Substitutions in a minibinder against a ChsH2 OB-fold protein

The target is a ChsH2 C-terminal OB-fold domain-containing protein from Alphaproteobacteria.

Target sequence: MTETVTPVRNRLNEAFWEGAERGQLVLPHCHDSGRAFWPPSPISPFTGGAVDWRQCDPAGRVESLIVYRRAFQQSFAHLIPYGIALVALDAGLRLMVHVENPDDAGAPCVGAAVTVGFRAILPDSMPLPVISNPI

Starting binder sequence: GKGDINEFLENPPPWLNKPPEFSPENYLLLFSSDGEKYYFKVVDNKLVEISEKEFREIERRAQ

Here is the predicted structure of the unmutated complex.
């Protein structure tokens, strides 16, 4: 069974996806403390107060990485390996992002400095948060 | 530690409403954390930690 990569877009996360369409990392922040957080909430998980959606610095570091692999004969492969990385953003939030081709030379590894960007992994789909090697 | 993999099992990424699930086609997983690597296979939809040697052996046979 192929994993479906379809963004779940709703009232709580709309600002994130609007940002993704512009290539911008837009995250909810606690108004009172200035701390970014995930998942979205109508109130701050830190204070119970207001939430401001604003652009966040996309620079961060890979803290951990899971790579999904298959032990198949090559003739049965229908998906290349992919990963999910936990990125510790410089702004202090840890965010899970997609990793394309994690076995390729130059693919991000744990400890790597990365920038969160956005790419349509499937045609005609919303851009997903992804990481690439540092610029 | 290897227990950090639970963060991926329990928390959804931005594009999902629920944590990623294993599929029958994901027999091997490599988890990297804290400068260490942990090797898993999937048995009955559950993760089973295996040695690097067994992981490489399974990879070799699949080629």
């Amino acid at each position: 069974m192929t994993e479906t990569v379809t963004p779940v877009r709703n009232r709580l996360n709309e600002a994130f996806w609007e940002g993704a369409e512009r290539g911008q990392l837009v995250l909810p922040h606690c108004h009172d403390s200035g701390r970014a957080f995930w998942p979205p909430s109508p109130i701050s998980p830190f204070t119970g107060g207001a939430v401001d959606w604003r652009q966040c610095d996309p620079a961060g570091r890979v803290e951990s990485l899971i790579v999904y692999r298959r032990a198949f004969q090559q003739s049965f492969a229908h998906l290349i390996p992919y990963g999910i990385a936990l990125v510790a953003l410089d702004a202090g939030l840890r965010l899970m992002v997609h990793v394309e081709n994690p076995d390729d030379a130059g693919a991000p590894c744990v400890g790597a400095a990365v920038t969160v960007g956005f790419r349509a992994i499937l045609p005609d789909s919303m851009p997903l948060p992804v990481i690439s090697n540092p610029i | 530690g290897k227990g950090d993999i639970n963060e991926f099992l329990e928390n959804p990424p931005p594009w999902l409403n629920k944590p990623p699930e294993f599929s029958p086609e994901n027999y091997l997983l490599l988890f990297s954390s804290d400068g260490e690597k942990y090797y898993f296979k999937v048995v009955d939809n559950k993760l089973v930690e295996i040695s690097e040697k067994e992981f490489r052996e399974i990879e070799r046979r699949a080629q």

All structures and outcomes described here are computed predictions, and none comes from a measurement.

What happens with E to D at position 25 of the binder? The substitution is predicted to be advantageous, and the variant becomes the incumbent, the design on which further changes are made. In a binder loop, E25 lies against target R70, whereas the shorter D25 keeps the negative charge but has no lasting contact. The contacts do not explain the gain.

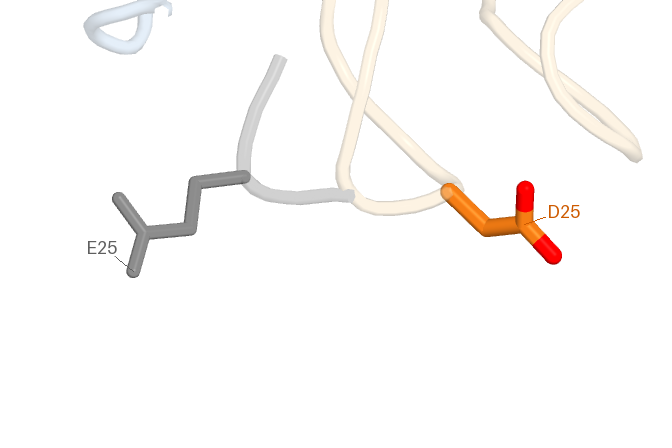
E to D at position 25, with the old binder laid onto the new pose, the old side chain gray and the new one orange; target residues, blue in close-ups, are too distant to appear. In every panel, a dashed line is a polar contact in that particular model; some don't hold up in repeat predictions, and the text doesn't count them.

How does the same exchange fare nearby, as E to D at position 21? It is expected to hurt, so E21 stays. The glutamate has no steady partner, and the aspartate only grazes target F72. Elsewhere, binder P13 gains target I84, but binder P14 and F22 lose target P129 and Y68, respectively. The cost may therefore come from a shift in the surrounding loop.

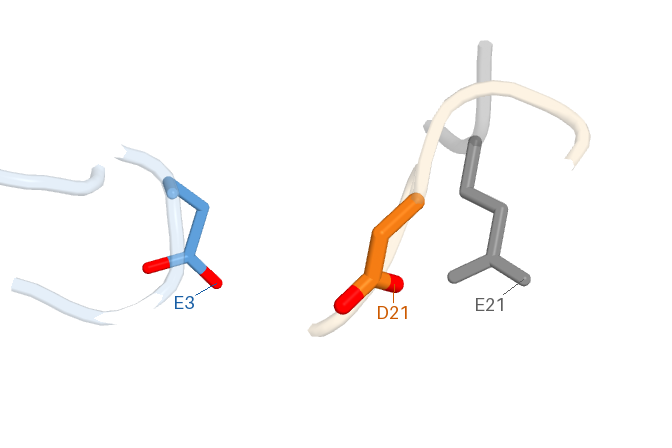
E to D at position 21, shown with target E3.

What comes of combining F to S at position 8, E to D at position 21 and L to R at position 28? The set is predicted to be severely damaging, and the binder can no longer be placed reliably. In the incumbent, F8 on the first helix rests against target S64, I66, I84, A85, L86 and M96, while binder L28 packs and pairs its backbone with target R69. Serine is too small and polar to cover the mostly hydrophobic patch under F8. That is a plausible cause, although D21 is already unfavorable alone and R28 may contribute.

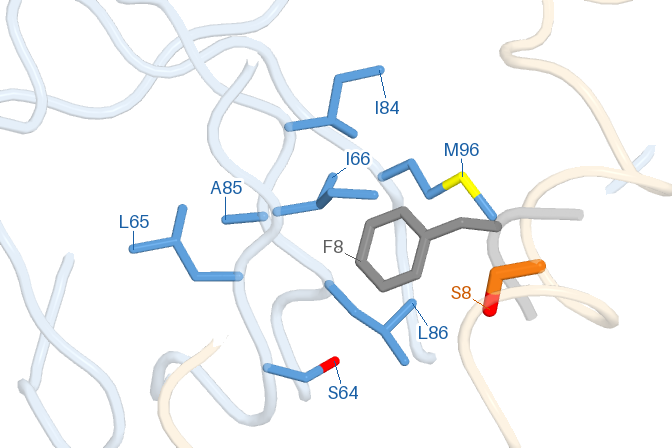
F to S at position 8, with the variant laid onto the earlier pose near target S64, I66, I84, L86 and M96.

What about E to D at position 7, W to V at position 15, F to Y at position 31 and S to L at position 32? Together they are expected to hurt badly, leaving no trustworthy model of the complex. The incumbent's W15 sits among target P7, W17, I84, M96, V97, H98, L128 and P129, a pocket that valine probably cannot fill. The other changes also fall at the interface: binder E7 forms a salt bridge with target R94, binder F31 covers target S64 to I66, and binder S32 pairs its backbone with target L65.

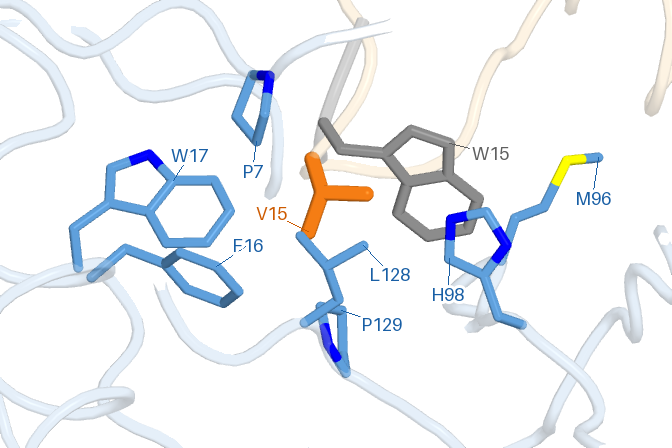
W to V at position 15, among target P7, W17, M96, H98 and P129.

How does the loop respond to P to L at position 14 and P to D at position 20? The pair is predicted to be damaging and is dropped. Binder P14 touches target F16, W38, L95 and P129; leucine keeps the aromatic partners and adds W17, but loses L95 and P129. Aspartate gives up the contact of binder P20 with target I84, as might be expected of a charge beside a hydrophobic side chain. Binder W15 also loses target W17, suggesting that the loop sits differently.

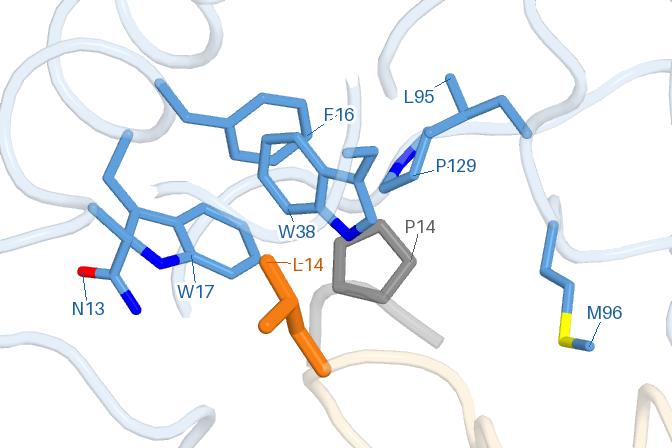
P to L at position 14, with target F16, W17, W38, L95 and P129.

What follows from L to K at position 9, E to K at position 10, P to I at position 20 and L to F at position 30? This variant is expected to help, and all four substitutions are carried forward. Positions 9 and 10 make no steady contact before or after. Binder I20 keeps target I84 and also reaches F72. Where binder L30 made a backbone hydrogen bond with target V67, F30 lies across target S64, L65 and I66. The backbone of binder P12 gains a bond to target W38, while that of binder L28 loses its bond to target R69. Added hydrophobic packing may account for the gain, but no single change can be credited.

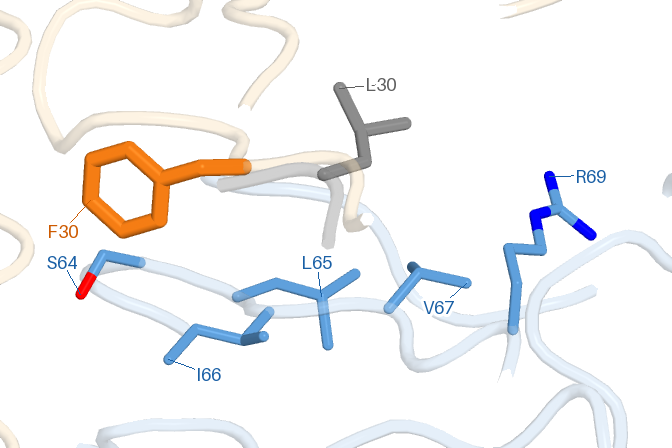
L to F at position 30, beside target S64, L65, I66 and V67.

What is the effect of W to S at position 15, L to W at position 29 and S to Y at position 32? It is predicted to be very damaging, with no dependable bound arrangement. Serine removes the large ring of binder W15, which both fills its pocket and hydrogen bonds to target Q73. Bulky rings meanwhile replace binder L29, whose backbone now pairs with target V67, and binder S32, which only skims the surface. An emptied pocket, a crowded strand or both could be responsible.

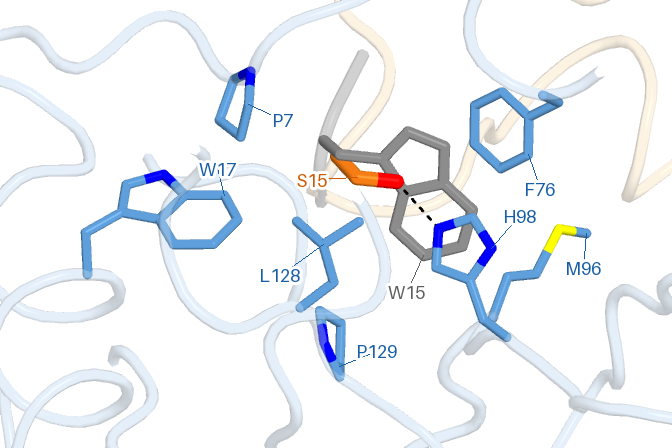
W to S at position 15, among target W17, F76, M96, H98 and P129.

Does S to A at position 32 matter on its own? It is predicted to be tolerated, with about the same result, and the incumbent keeps serine. Either residue just brushes target E63, S64 and V110, so the hydroxyl appears to add little.

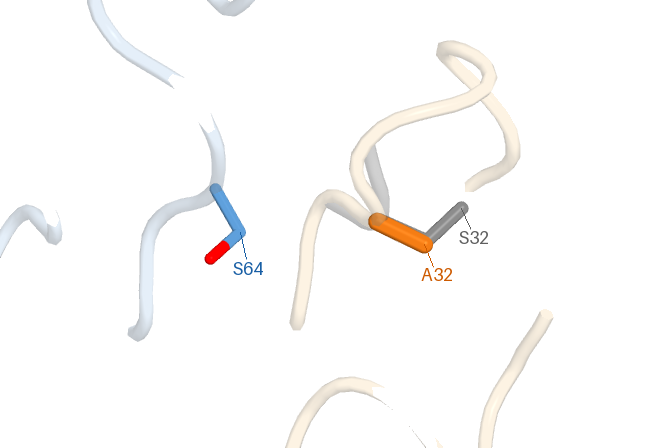
S to A at position 32, next to target S64.

What does N to F at position 17 do? This single substitution is expected to hurt greatly, and the binder's placement becomes uncertain. Binder N17 rests against target V8, a modest contact that does not explain so large an effect. Asparagine can adopt backbone shapes that most residues disfavor, so phenylalanine may distort the loop, or it may simply lack room.

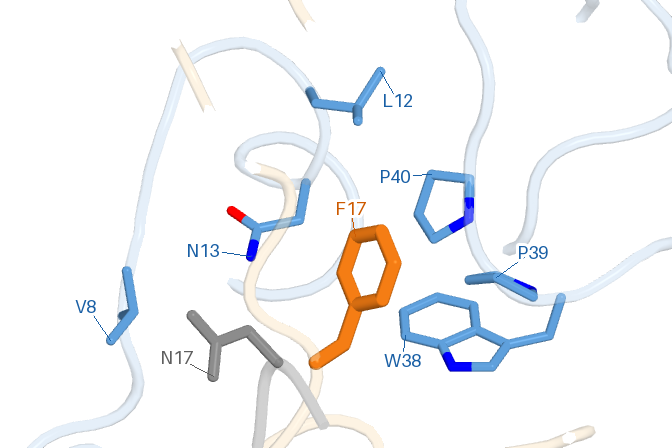
N to F at position 17, with target V8, L12, N13, W38 and P39.

How do P to A at position 14, L to S at position 16 and N to V at position 17 fare together? They are predicted to be strongly damaging, and no convincing complex emerges. In the incumbent, P14 nestles among target F16, W17, W38, L95 and P129, while binder L16 meets target F72 and binder N17 meets target V8. Alanine and serine offer less hydrophobic surface, and replacing proline frees the backbone. Packing and loop shape may both suffer.

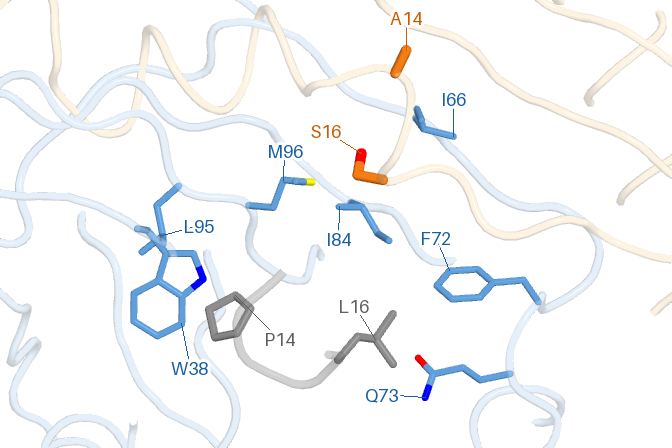
P to A at position 14 and L to S at position 16, with the variant laid onto the earlier pose near target W38, F72, Q73 and L95.

What happens with D to E at position 4 and N to D at position 26? The pair is predicted to be advantageous and joins the incumbent. Position 4 goes from no steady contact to a faint one with target S64. Binder N26 hydrogen bonds to the backbone of target R70, whereas D26 bonds to the backbones of both R69 and R70 and packs against them. A carboxylate suits backbone amides and nearby arginines, making it the likelier contributor, though it is not tested alone. Binder E21 also gains contacts with target Y68 and F72.

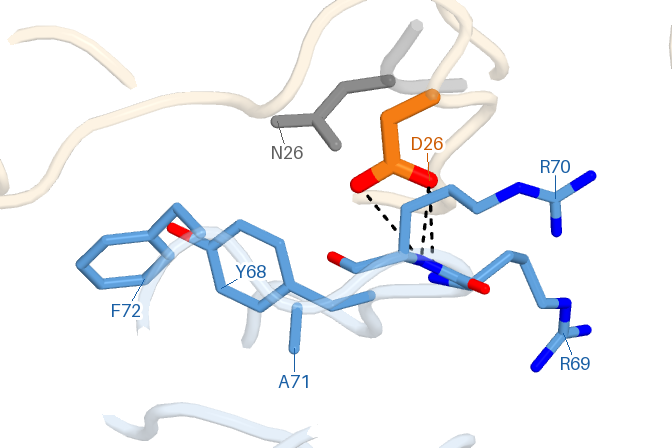
N to D at position 26, alongside target Y68, R69, R70, A71 and F72.

And F to Y at position 22, D to E at position 26 and F to H at position 31? These are expected to help, and the variant takes over as incumbent. Binder Y22 leans on target Y68 as phenylalanine did, and binder H31 preserves the packing and backbone pairing with target L65. The longer E26 retains the bonds to target R69 and R70 while also reaching Y68. Nearby, binder S23 trades packing on target R70 and F72 for a bond to the A71 backbone, and binder D25 now meets target R70. A closer fit along this target loop may underlie the shared gain.

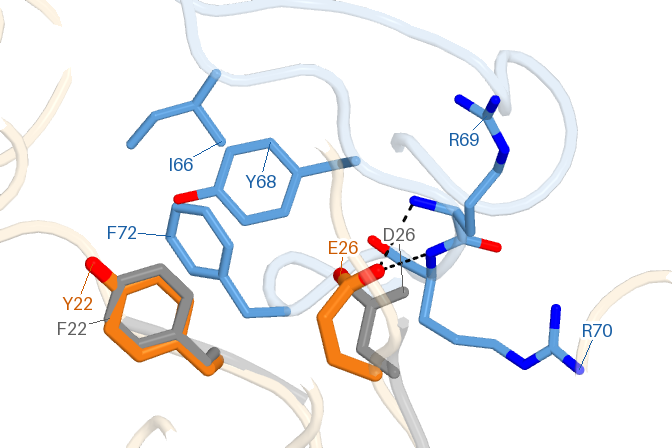
D to E at position 26 and F to Y at position 22, with target I66, Y68, R69, R70 and F72.

What results from P to I at position 14, E to Y at position 21 and Y to D at position 27? The combination is predicted to be highly damaging, and its position on the target is unresolved. Branched isoleucine replaces the compact proline beside target F16, W17 and W38. The other changes alter binder E21, which contacts target Y68 and F72, and remove the ring of binder Y27 from target R69. The result fits a preference for proline at position 14 without isolating it.

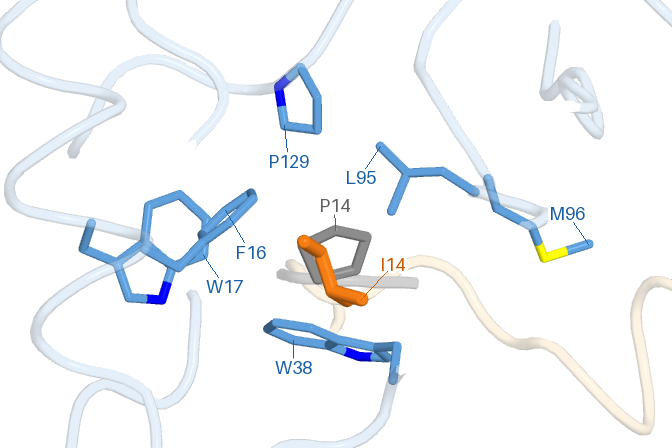
P to I at position 14, among target F16, W17, W38, L95 and P129.

How does L to Y at position 16 turn out? It is expected to hurt substantially. Binder L16 lies against target F72 and Q73, but tyrosine loses both and makes only glancing contact with I84. Binder N11, P12 and P14 also lose their respective contacts with target P39, W38 and L95. The larger, more polar ring seems to displace the loop, and new bonds from binder N17 to the backbone of target T6 and V8 do not compensate.

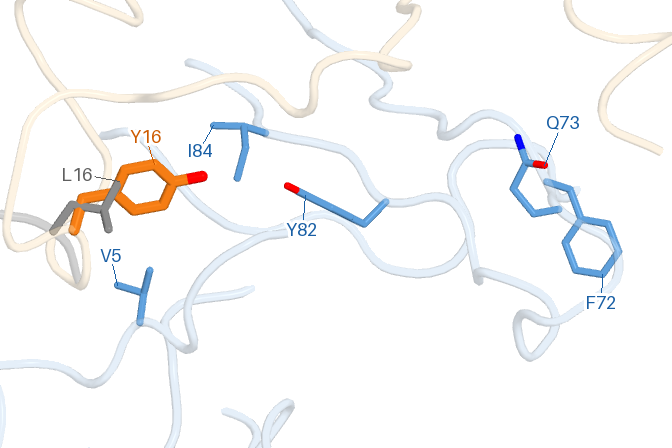
L to Y at position 16, with target F72, Q73, Y82 and I84.

What of N to E at position 17, E to Q at position 21, S to G at position 23 and S to A at position 33? This set is predicted to be severely damaging. Positions 17 and 33 keep their contacts with target V8 and E63. However, binder Q21 loses target Y68 and F72, and binder G23 loses the hydrogen bond to target A71. Binder W15 and L16 both part from target Q73, although binder E26 gains target F72. A loop that is more flexible and less well anchored is one possible explanation.

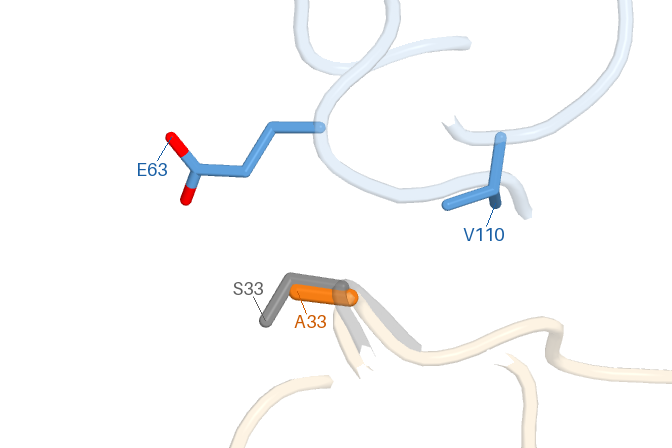
S to A at position 33, near target E63 and V110.

Where do E to M at position 7, L to T at position 16 and E to W at position 21 lead? They are expected to hurt a great deal. Methionine, like the glutamate before it, only skirts target L86, adding a light touch on M96. Binder T16 and W21 have no steady partners, so both positions let go of target F72. Binder N11, P12 and P14 lose the same contacts as with tyrosine at position 16, which suggests that leucine helps seat this whole stretch.

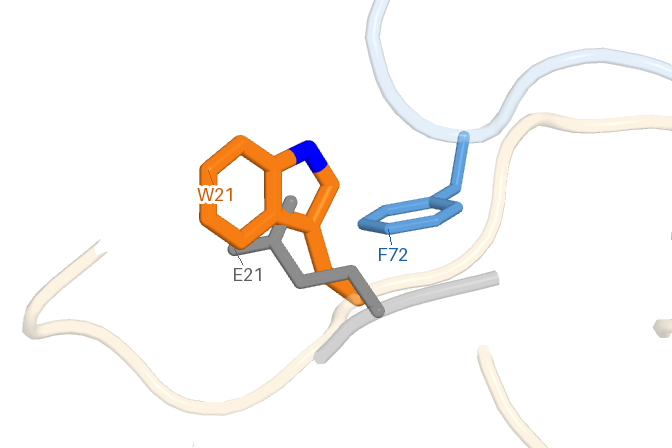
E to W at position 21, shown with target F72.

What happens with D to Y at position 25, H to F at position 31 and S to A at position 33? The variant is predicted to be very damaging and yields no reliable binding geometry. Tyrosine cannot form the salt bridge that binder D25 now makes with target R70. Binder H31 pairs with target L65, and binder S33 touches target E63. Because earlier incumbents carried F31, suspicion falls more on the other two changes, but their effects cannot be separated.

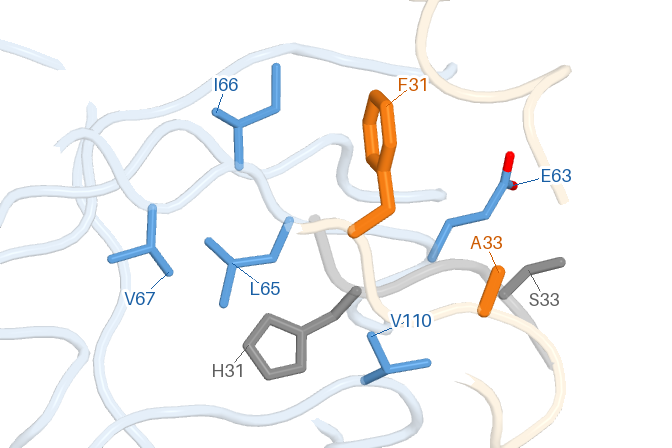
H to F at position 31 and S to A at position 33, with the variant laid onto the earlier pose beside target E63, L65, I66 and V67.

What does Y to M at position 27 bring? It is expected to hurt, so tyrosine stays. Binder Y27 packs against target R69, whereas methionine makes a backbone hydrogen bond with it instead. Farther away, binder W15 loses its bond to target Q73, and binder L16 loses target F72 and Q73. Aromatic rings pair well with arginine, and this one may help hold the neighboring loop in place.

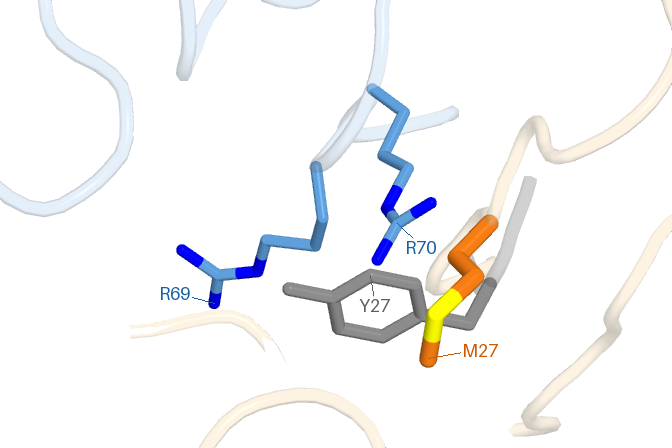
Y to M at position 27, beside target R69 and R70.

The best design overall is the remaining incumbent, which differs from the start by E4, K9, K10, I20, Y22, D25, E26, F30 and H31. Together these substitutions are predicted to be strongly advantageous, and the interface is modelled with confidence.

Final binder sequence: GKGEINEFKKNPPPWLNKPIEYSPDEYLLFHSSDGEKYYFKVVDNKLVEISEKEFREIERRAQ

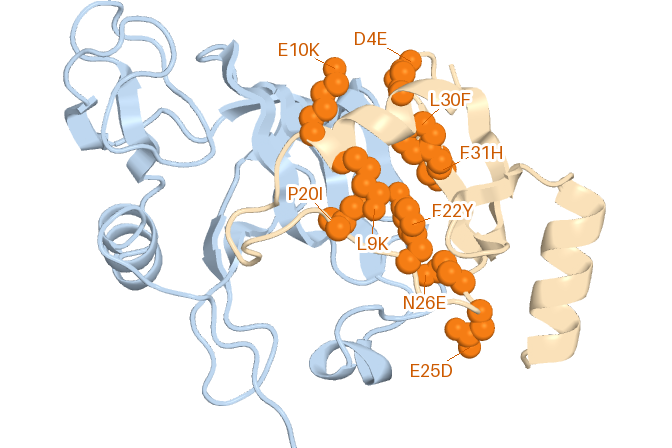
The whole final complex, with the target pale blue, the binder pale orange and the side chains that differ from the start as orange spheres.

What does this target want from a binder? The predictions favor large aromatic anchors: binder F8 on the patch around target I66, I84 and L86, and binder W15 in the pocket around target W17, M96 and H98. Beside that tryptophan, they favor compact P14 against the target's aromatic rings, L16 against target F72 and Q73, and N17 by target V8, with hydrophobic I20 also reaching target F72.

Around target Y68, R69 and R70, the favored binder offers acidic side chains at positions 25 and 26 and aromatic ones at 22 and 27, while keeping E21, S23 and the salt bridge from its E59 to target R69. Its strand pairs through positions 29 and 31 with the backbone of target V67 and L65, with the ring of binder F30 packed alongside.

The clearest things to avoid, each predicted to hurt alone, are tyrosine at position 16, phenylalanine at 17, aspartate at 21 and methionine at 27. The predictions also discourage shrinking binder F8 or W15, replacing P14 or removing the charge at position 25, though that evidence comes only from combined substitutions.